Scientist: What surface does this minibinder cover on its target, thioredoxin from Mycoplasmopsis felifaucium? Here are the sequences.

Target: MKLLPWKDVERFIKHSENNKDVFFVFFTVENNQICKIMKRIMYSVENKYKDRQDILFYEVNAIESGLYMQPGTEYQLLEVPTFCVIQNKKIKYLGHNFYPEEILVDWIDEVCE

Starting binder: SRDEEEEKIVRKLRRAVRRLEIRVKFYIEALEAGVIDKADLRKLKRDVEEELEELEEVEKKLSPKHRKRVREFERDVIKLLEIVEKALQ

Computed backbone of the complex, before any changes:
């Protein structure tokens, strides 16, 4: 999963010309145990969609993003890791902390239906 | 129509409850394996409580037919909450 600055990922989302493209954004911090565990699960999730060019995965450092611990933002990054599925510039799913692969895959598949 | 719109709401709630069941099982298994601790499980408990509150709020806005179905979901979520609370003991 490619780690990029938030400003780059946000630009890709806002400037996407195809409103069916799915962006999965994985917000993390360094030296966090649950983030380390979830990175392994996210690798498996990304691999399931490796042949899909319309499903894009990005990791973002939550602190670098400027969104971390900022109440009232749409990404709700008061907790990490945070999982965010975006389509047509709208957050379709948002989750925090610890999620099984089954649910993350189910979110993506539902958005793509 | 109102009936069709309420059916969509109920299907979405059913899916959310099913996903919550999967998450509860996942957390319990991870806790037993020593992968997470009780502080992590307490975060899940908060999400379970929030889902129950959402179900109760949505129920009040639905027709009697759909309200009954949402009450079944509430009972399912209450059972999940009991499972989580027992694991926290």
């Amino acid at each position: 999963m490619k780690l990029l600055p938030w400003k780059d990922v946000e630009r890709f989302i806002k400037h996407s010309e195809n409103n069916k493209d799915v962006f999965f954004v994985f917000f993390t911090v360094e030296n966090n145990q649950i983030c380390k565990i979830m990175k392994r699960i996210m690798y498996s999730v990304e691999n399931k969609y490796k042949d899909r060019q319309d499903i894009l995965f990005y990791e973002v450092n939550a602190i670098e993003s400027g969104l971390y611990m900022q109440p009232g933002t749409e990404y709700q990054l008061l907790e990490v890791p945070t999982f965010c599925v975006i389509q047509n510039k709208k957050i379709k799913y948002l989750g925090h902390n610890f999620y099984p692969e089954e649910i993350l895959v189910d979110w993506i598949d539902e958005v793509c239906e | 129509s109102r009936d069709e719109e309420e059916e969509k709401i109920v299907r979405k709630l059913r899916r959310a409850v099913r996903r919550l069941e999967i998450r509860v099982k996942f957390y319990i298994e991870a806790l037993e394996a020593g992968v997470i601790d009780k502080a992590d499980l307490r975060k899940l408990k908060r999400d379970v409580e929030e889902e129950l509150e959402e179900l109760e709020e949505v129920e009040k806005k639905l027709s009697p037919k759909h309200r009954k179905r949402v009450r079944e979901f509430e009972r399912d979520v209450i059972k999940l909450l009991e499972i989580v609370e027992k694991a926290l003991q």

Colleague: It covers a hydrophobic patch around the target's Phe98, Tyr99, Pro100 and Ile103, bordered by acidic Asp106 and Glu110, mostly using its first helix. All structures and outcomes here come from prediction, with no binding measured.

Scientist: What does R19K/I36V/K43Y do? The binder's Arg19 hydrogen-bonds to target Tyr93, lies against it and Trp107, and forms salt bridges with Asp106 and Glu110. Its Ile36 touches target Phe98, and its Lys43 grazes target Glu79 and Asn97.

Colleague: Predicted binding is greatly reduced. Val36 keeps its contact and Tyr43 settles against its neighbours, but Lys19 retains only the Glu110 bridge. Lysine probably cannot replace arginine's flat, hydrogen-bonding guanidinium group.

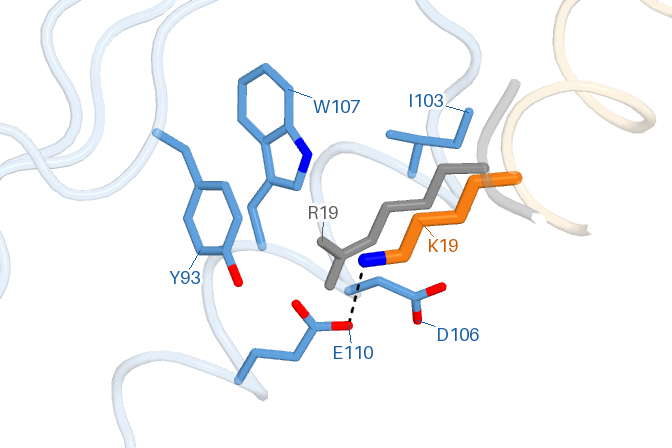
R19K near target Tyr93, Asp106, Trp107 and Glu110, with the old side chain gray, the new one orange and target residues blue. In every panel, a dashed line is a polar contact in that particular model; the text goes by what most predictions agree on, which may be fewer bonds.

Scientist: And R19M/F26R/K43R? Besides Arg19 and Lys43, it changes the binder's Phe26, which rests on target Phe98, Tyr99 and Pro100.

Colleague: Computed binding falls steeply, and no reliable complex emerges. Removing charge beside the acids and adding it to the hydrophobic patch could both hurt.

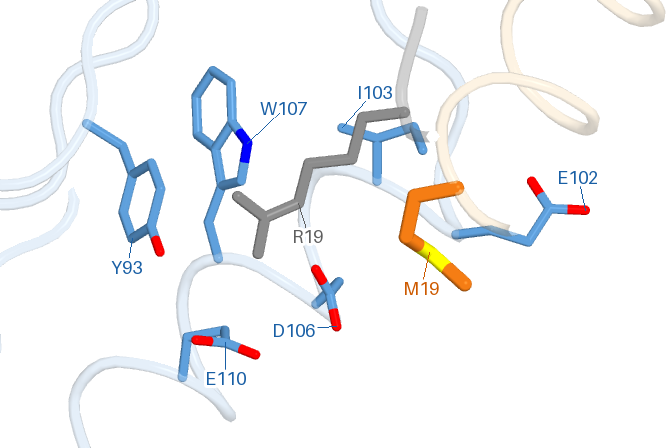
R19M near target Tyr93, Asp106, Trp107 and Glu110.

Scientist: What about R23V/D40K? The binder's Arg23 hydrogen-bonds to target Tyr99 and lies along it and Ile103. In the second helix, Asp40 touches target Ile34.

Colleague: Predicted binding is much reduced. Val23 keeps the nonpolar contacts without the hydrogen bond, and Lys40 leaves Ile34. The binder's Arg46 also loses its salt bridge to target Glu79, so the cause could lie in either helix.

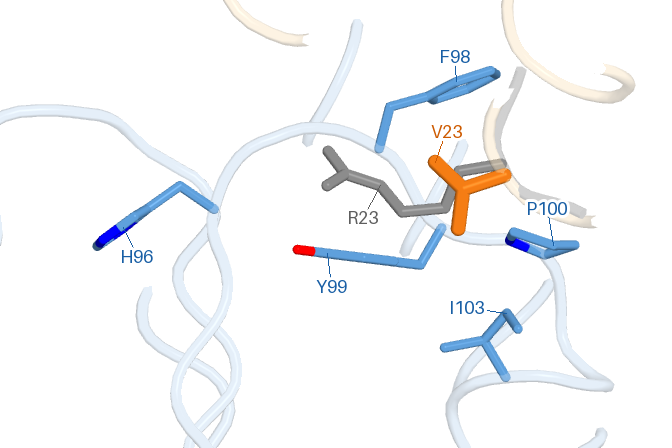
R23V near target Tyr99 and Ile103.

Scientist: R23L/F26L/Y27V changes Arg23, Phe26 and the binder's Tyr27, which touches target Phe98 and hydrogen-bonds to its backbone. What happens?

Colleague: Computed binding goes far down, leaving the binder's placement uncertain. Losing both aromatic rings plausibly strips too much cover from the patch.

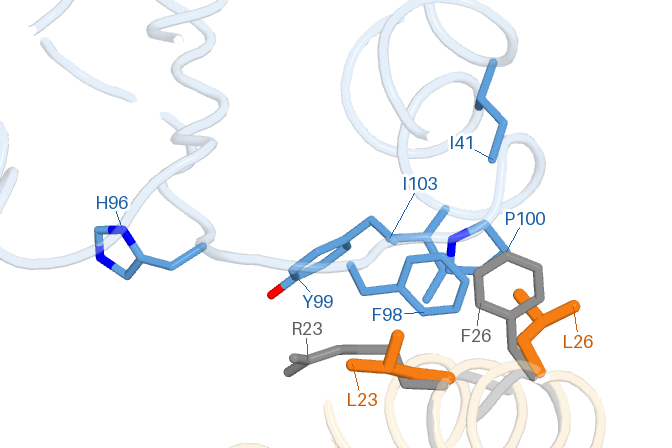
R23L and F26L, overlaid on the earlier pose, near target Phe98, Tyr99 and Ile103.

Scientist: How does R15G/R23L fare? Along with Arg23, it replaces the binder's Arg15, which pairs with target Glu110.

Colleague: Predicted binding is reduced. Leu23 still touches Tyr99 and Ile103, but Gly15 makes no lasting contact, and Arg19 loses its hydrogen bond to Tyr93. Glycine removes a charge and may loosen the helix.

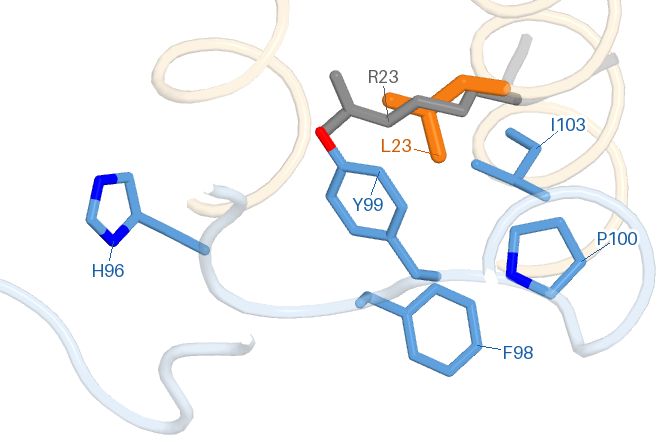
R23L near target Tyr99, Pro100 and Ile103.

Scientist: And R23L/K43E, at the binder positions facing target Tyr99 and Glu79?

Colleague: Computed binding goes down. Leu23 packs as in the previous trial, while Glu43 sits near Glu79, where like charges probably repel. The binder's Tyr27 also loses its backbone hydrogen bond.

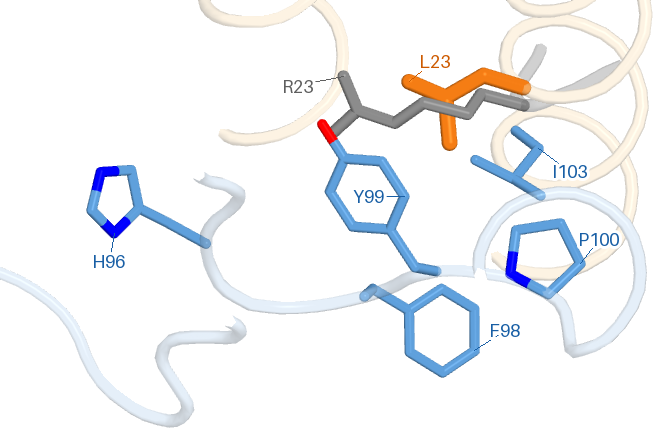
R23L near target Phe98, Tyr99 and Ile103.

Scientist: What of R15N/D40N/K43H, where the old residues meet target Glu110, Ile34 and, lightly, Glu79 and Asn97?

Colleague: This trial reduces predicted binding. Asn40 stays on Ile34 and His43 hydrogen-bonds to Glu79, but Asn15 has no persistent partner. The lost salt bridge may outweigh the new bond.

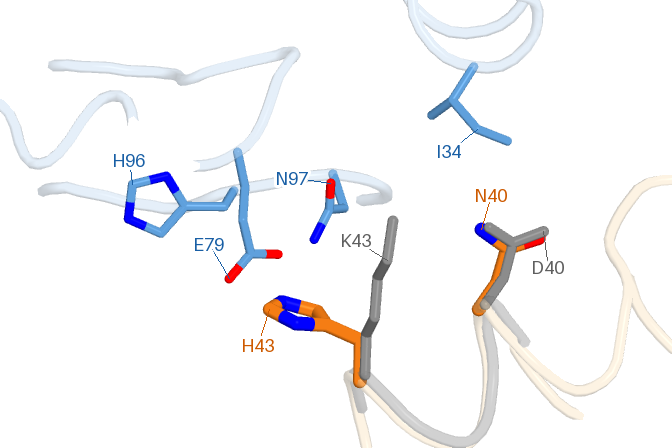
K43H and D40N near target Ile34, Glu79 and Asn97.

Scientist: R15G/L80T replaces Arg15 again, plus Leu80 in the binder's third helix, which has no stable target contact. The result?

Colleague: Down goes computed binding. Neither new residue engages the target, and Arg19's hydrogen bond to Tyr93 disappears, as in the other Gly15 trial. That suggests Arg15 matters, though Thr80 could disturb the fold.

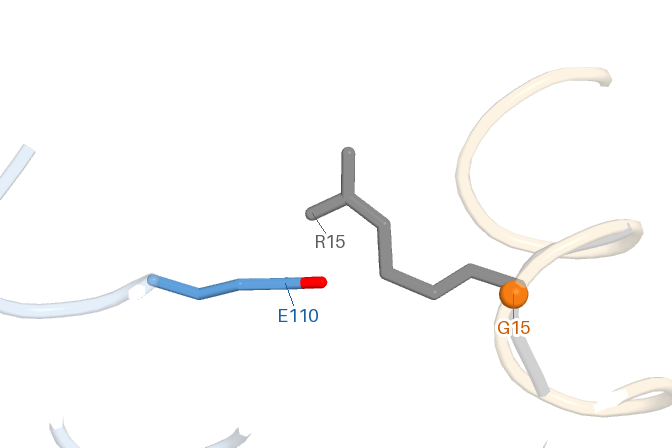
R15G near target Glu110.

Scientist: Would R19M/I36F help? It changes Arg19, by the target's acids, and Ile36, in the binder loop over target Phe98.

Colleague: Predicted binding is sharply reduced, with no dependable docking. Methionine cannot form Arg19's salt bridges, and Phe36 might crowd the loop.

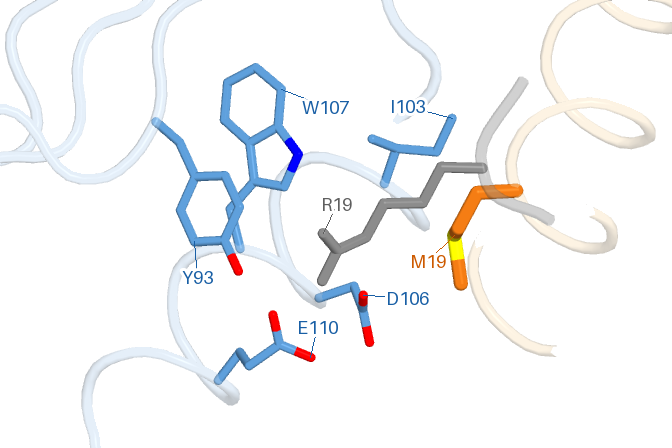
R19M near target Tyr93, Asp106, Trp107 and Glu110.

Scientist: D40E/K43R keeps both charges, at the binder positions beside target Ile34 and Glu79. Does it matter?

Colleague: Computed binding goes down. Glu40 and Arg43 make essentially the old contacts, which leaves the drop unexplained. The start remains the best design so far.

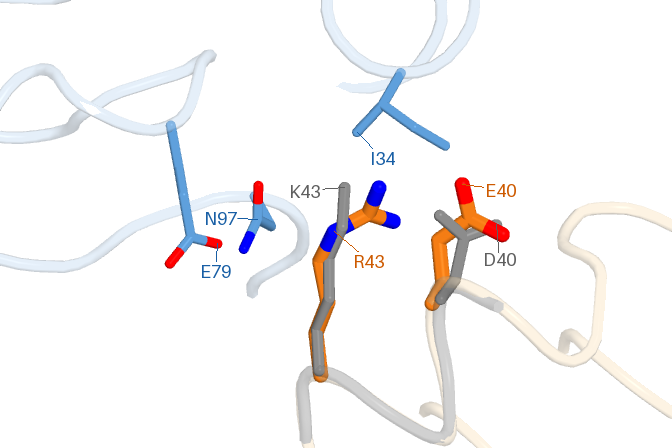
D40E and K43R near target Ile34, Glu79 and Asn97.

Scientist: What about R23L/A30L/L88I? The binder's Arg23 lies on target Tyr99 and Ile103, its Ala30 touches target Phe98, and its Leu88 is off the interface.

Colleague: Predicted binding is improved, making this the best design so far, and these edits carry forward. Leu23 and Leu30 keep those nonpolar partners, and Ile88 stays clear. Arg15 adds bridges to target Asp106 and Glu113, although Tyr27's hydrogen bond and Arg46's bridge go. Leu30 may cover Phe98 more fully, but no edit is isolated.

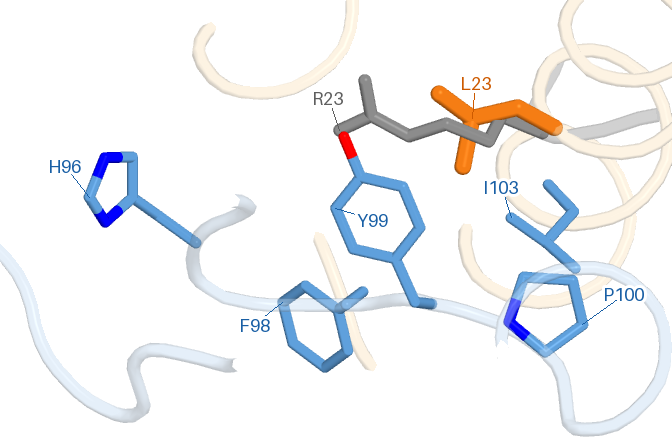
R23L near target Tyr99, Pro100 and Ile103.

Scientist: From there, what does R15H/F26L/I36A do? The binder's Arg15 now pairs with target Asp106, Glu110 and Glu113, while its Phe26 and Ile36 touch target Phe98.

Colleague: Computed binding drops heavily, and the binding geometry becomes uncertain. Mostly neutral histidine probably suits the acids poorly, and leucine lacks Phe26's ring.

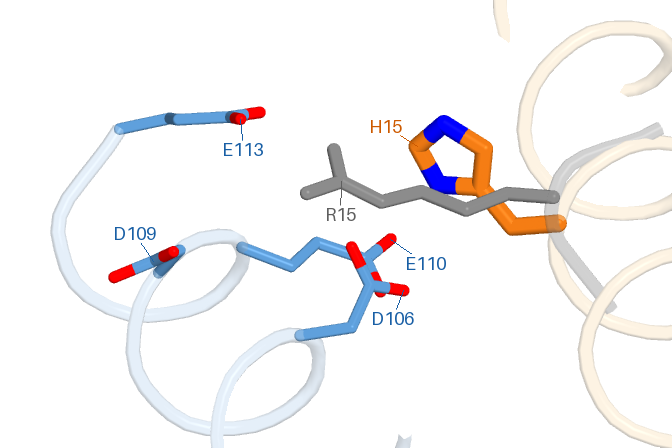
R15H, overlaid on the earlier pose, near target Asp106, Glu110 and Glu113.

Scientist: And R18M/R19V? The binder's Arg18 has no regular partner, while its Arg19 now also touches target Ile103.

Colleague: Predicted binding is greatly reduced, without a trustworthy complex. Short, uncharged valine presumably cannot span the aromatic and acidic residues as Arg19 does.

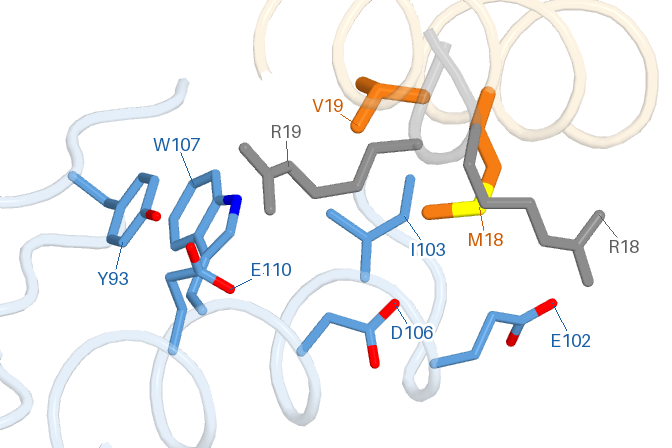
R19V and R18M near target Tyr93, Asp106, Trp107 and Glu110.

Scientist: How about R15Y/L23F, with Arg15 on the target's acids and Leu23 on target Tyr99 and Ile103?

Colleague: There is a large fall in computed binding. Tyr15 hydrogen-bonds to Glu110 and Phe23 also reaches Pro100, but position 15 loses its salt bridges and Arg19 leaves Tyr93 and Trp107. The bulkier rings may shift the helix.

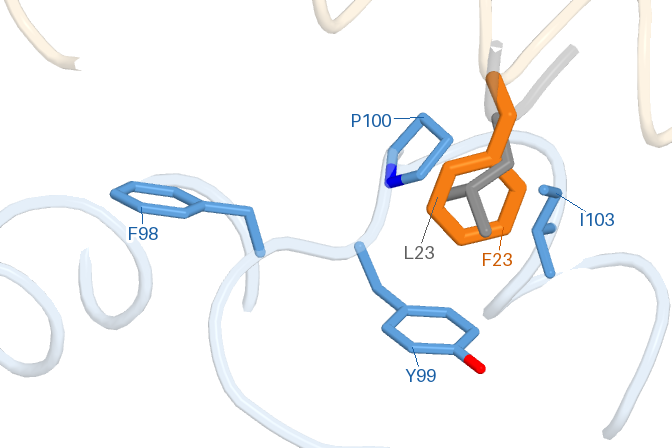
L23F near target Tyr99, Pro100 and Ile103.

Scientist: R19Y/I22L/F26H changes Arg19, Phe26 and the binder's Ile22, which sits against target Glu102 and Ile103. What follows?

Colleague: Predicted binding is strongly reduced, and no placement is convincing. Tyr19 lacks the positive charge, and His26 is probably too polar for the patch.

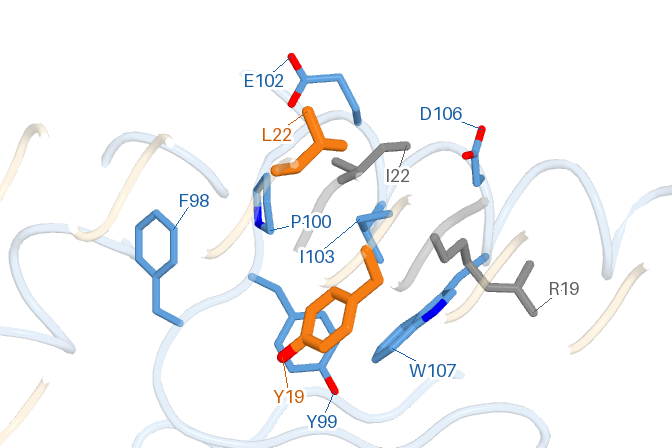
R19Y and I22L near target Glu102, Ile103, Asp106 and Trp107.

Scientist: What about R15Q/K43I? Arg15 bridges the target's acids, and in the best design so far Lys43 pairs with target Glu79.

Colleague: Computed binding goes down a long way. Gln15 only hydrogen-bonds to Glu110, and Ile43 merely brushes Glu79 and Asn97. Losing charge pairs on both helices is the likely cost.

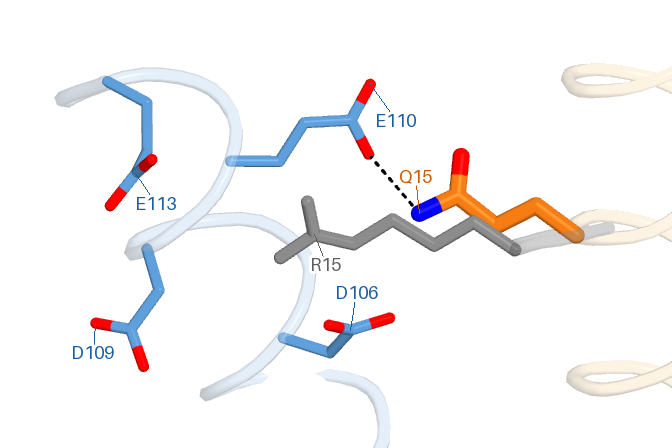
R15Q near target Asp106, Glu110 and Glu113.

Scientist: And I22L/I36A, with the binder's Ile22 on target Glu102 and Ile103, and its Ile36 on target Phe98?

Colleague: Predicted binding is improved, and both edits are kept. The new residues hold the same partners, while Tyr27 regains its hydrogen bond and Asp40 meets Phe98. A smaller loop residue may let the binder settle closer, or leucine may suit the helix better. Both edits appeared in earlier trials that fared poorly, suggesting their companions caused those losses.

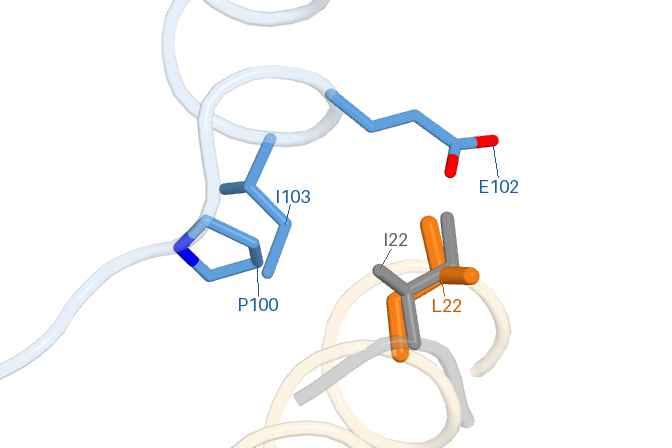
I22L near target Pro100, Glu102 and Ile103.

Scientist: Which design is best overall?

Colleague: That one, carrying I22L/R23L/A30L/I36A/L88I, with a confidently modelled interface and better predicted binding than the start.

Final binder: SRDEEEEKIVRKLRRAVRRLELLVKFYIELLEAGVADKADLRKLKRDVEEELEELEEVEKKLSPKHRKRVREFERDVIKLLEIVEKAIQ

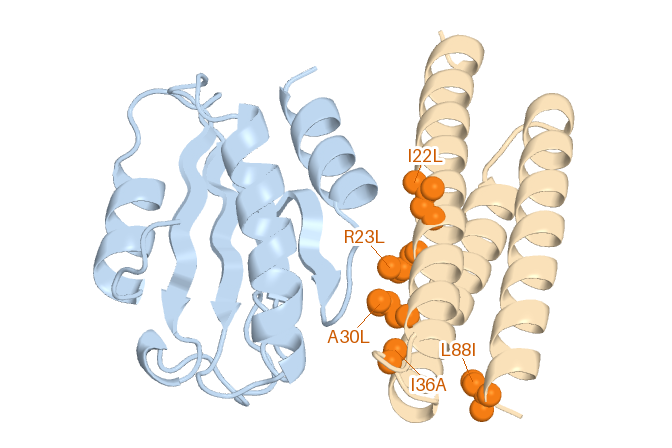
The whole final complex, with the target pale blue, the binder pale orange and side chains that differ from the start as orange spheres.

Scientist: So what does this target want from a binder?

Colleague: The predictions favor a hydrophobic centre with positive flanks. The binder's aromatic Phe26 and Tyr27 cover the target's Phe98 loop, with Tyr27 bonding to its backbone. Leucines at 22 and 23 meet target Ile103, while Leu30 and a small Ala36 surround target Phe98. Binder positions 15 and 19 favor arginine against the target's acidic helix, with Arg19 also reaching target Tyr93 and Trp107. On the other flank, the binder's Lys43 and Arg46 pair with target Glu79.

The predictions argue against replacing Arg15, Arg19 or Phe26, or putting an acid beside target Glu79. Since edits always came in groups, each of these preferences is an inference.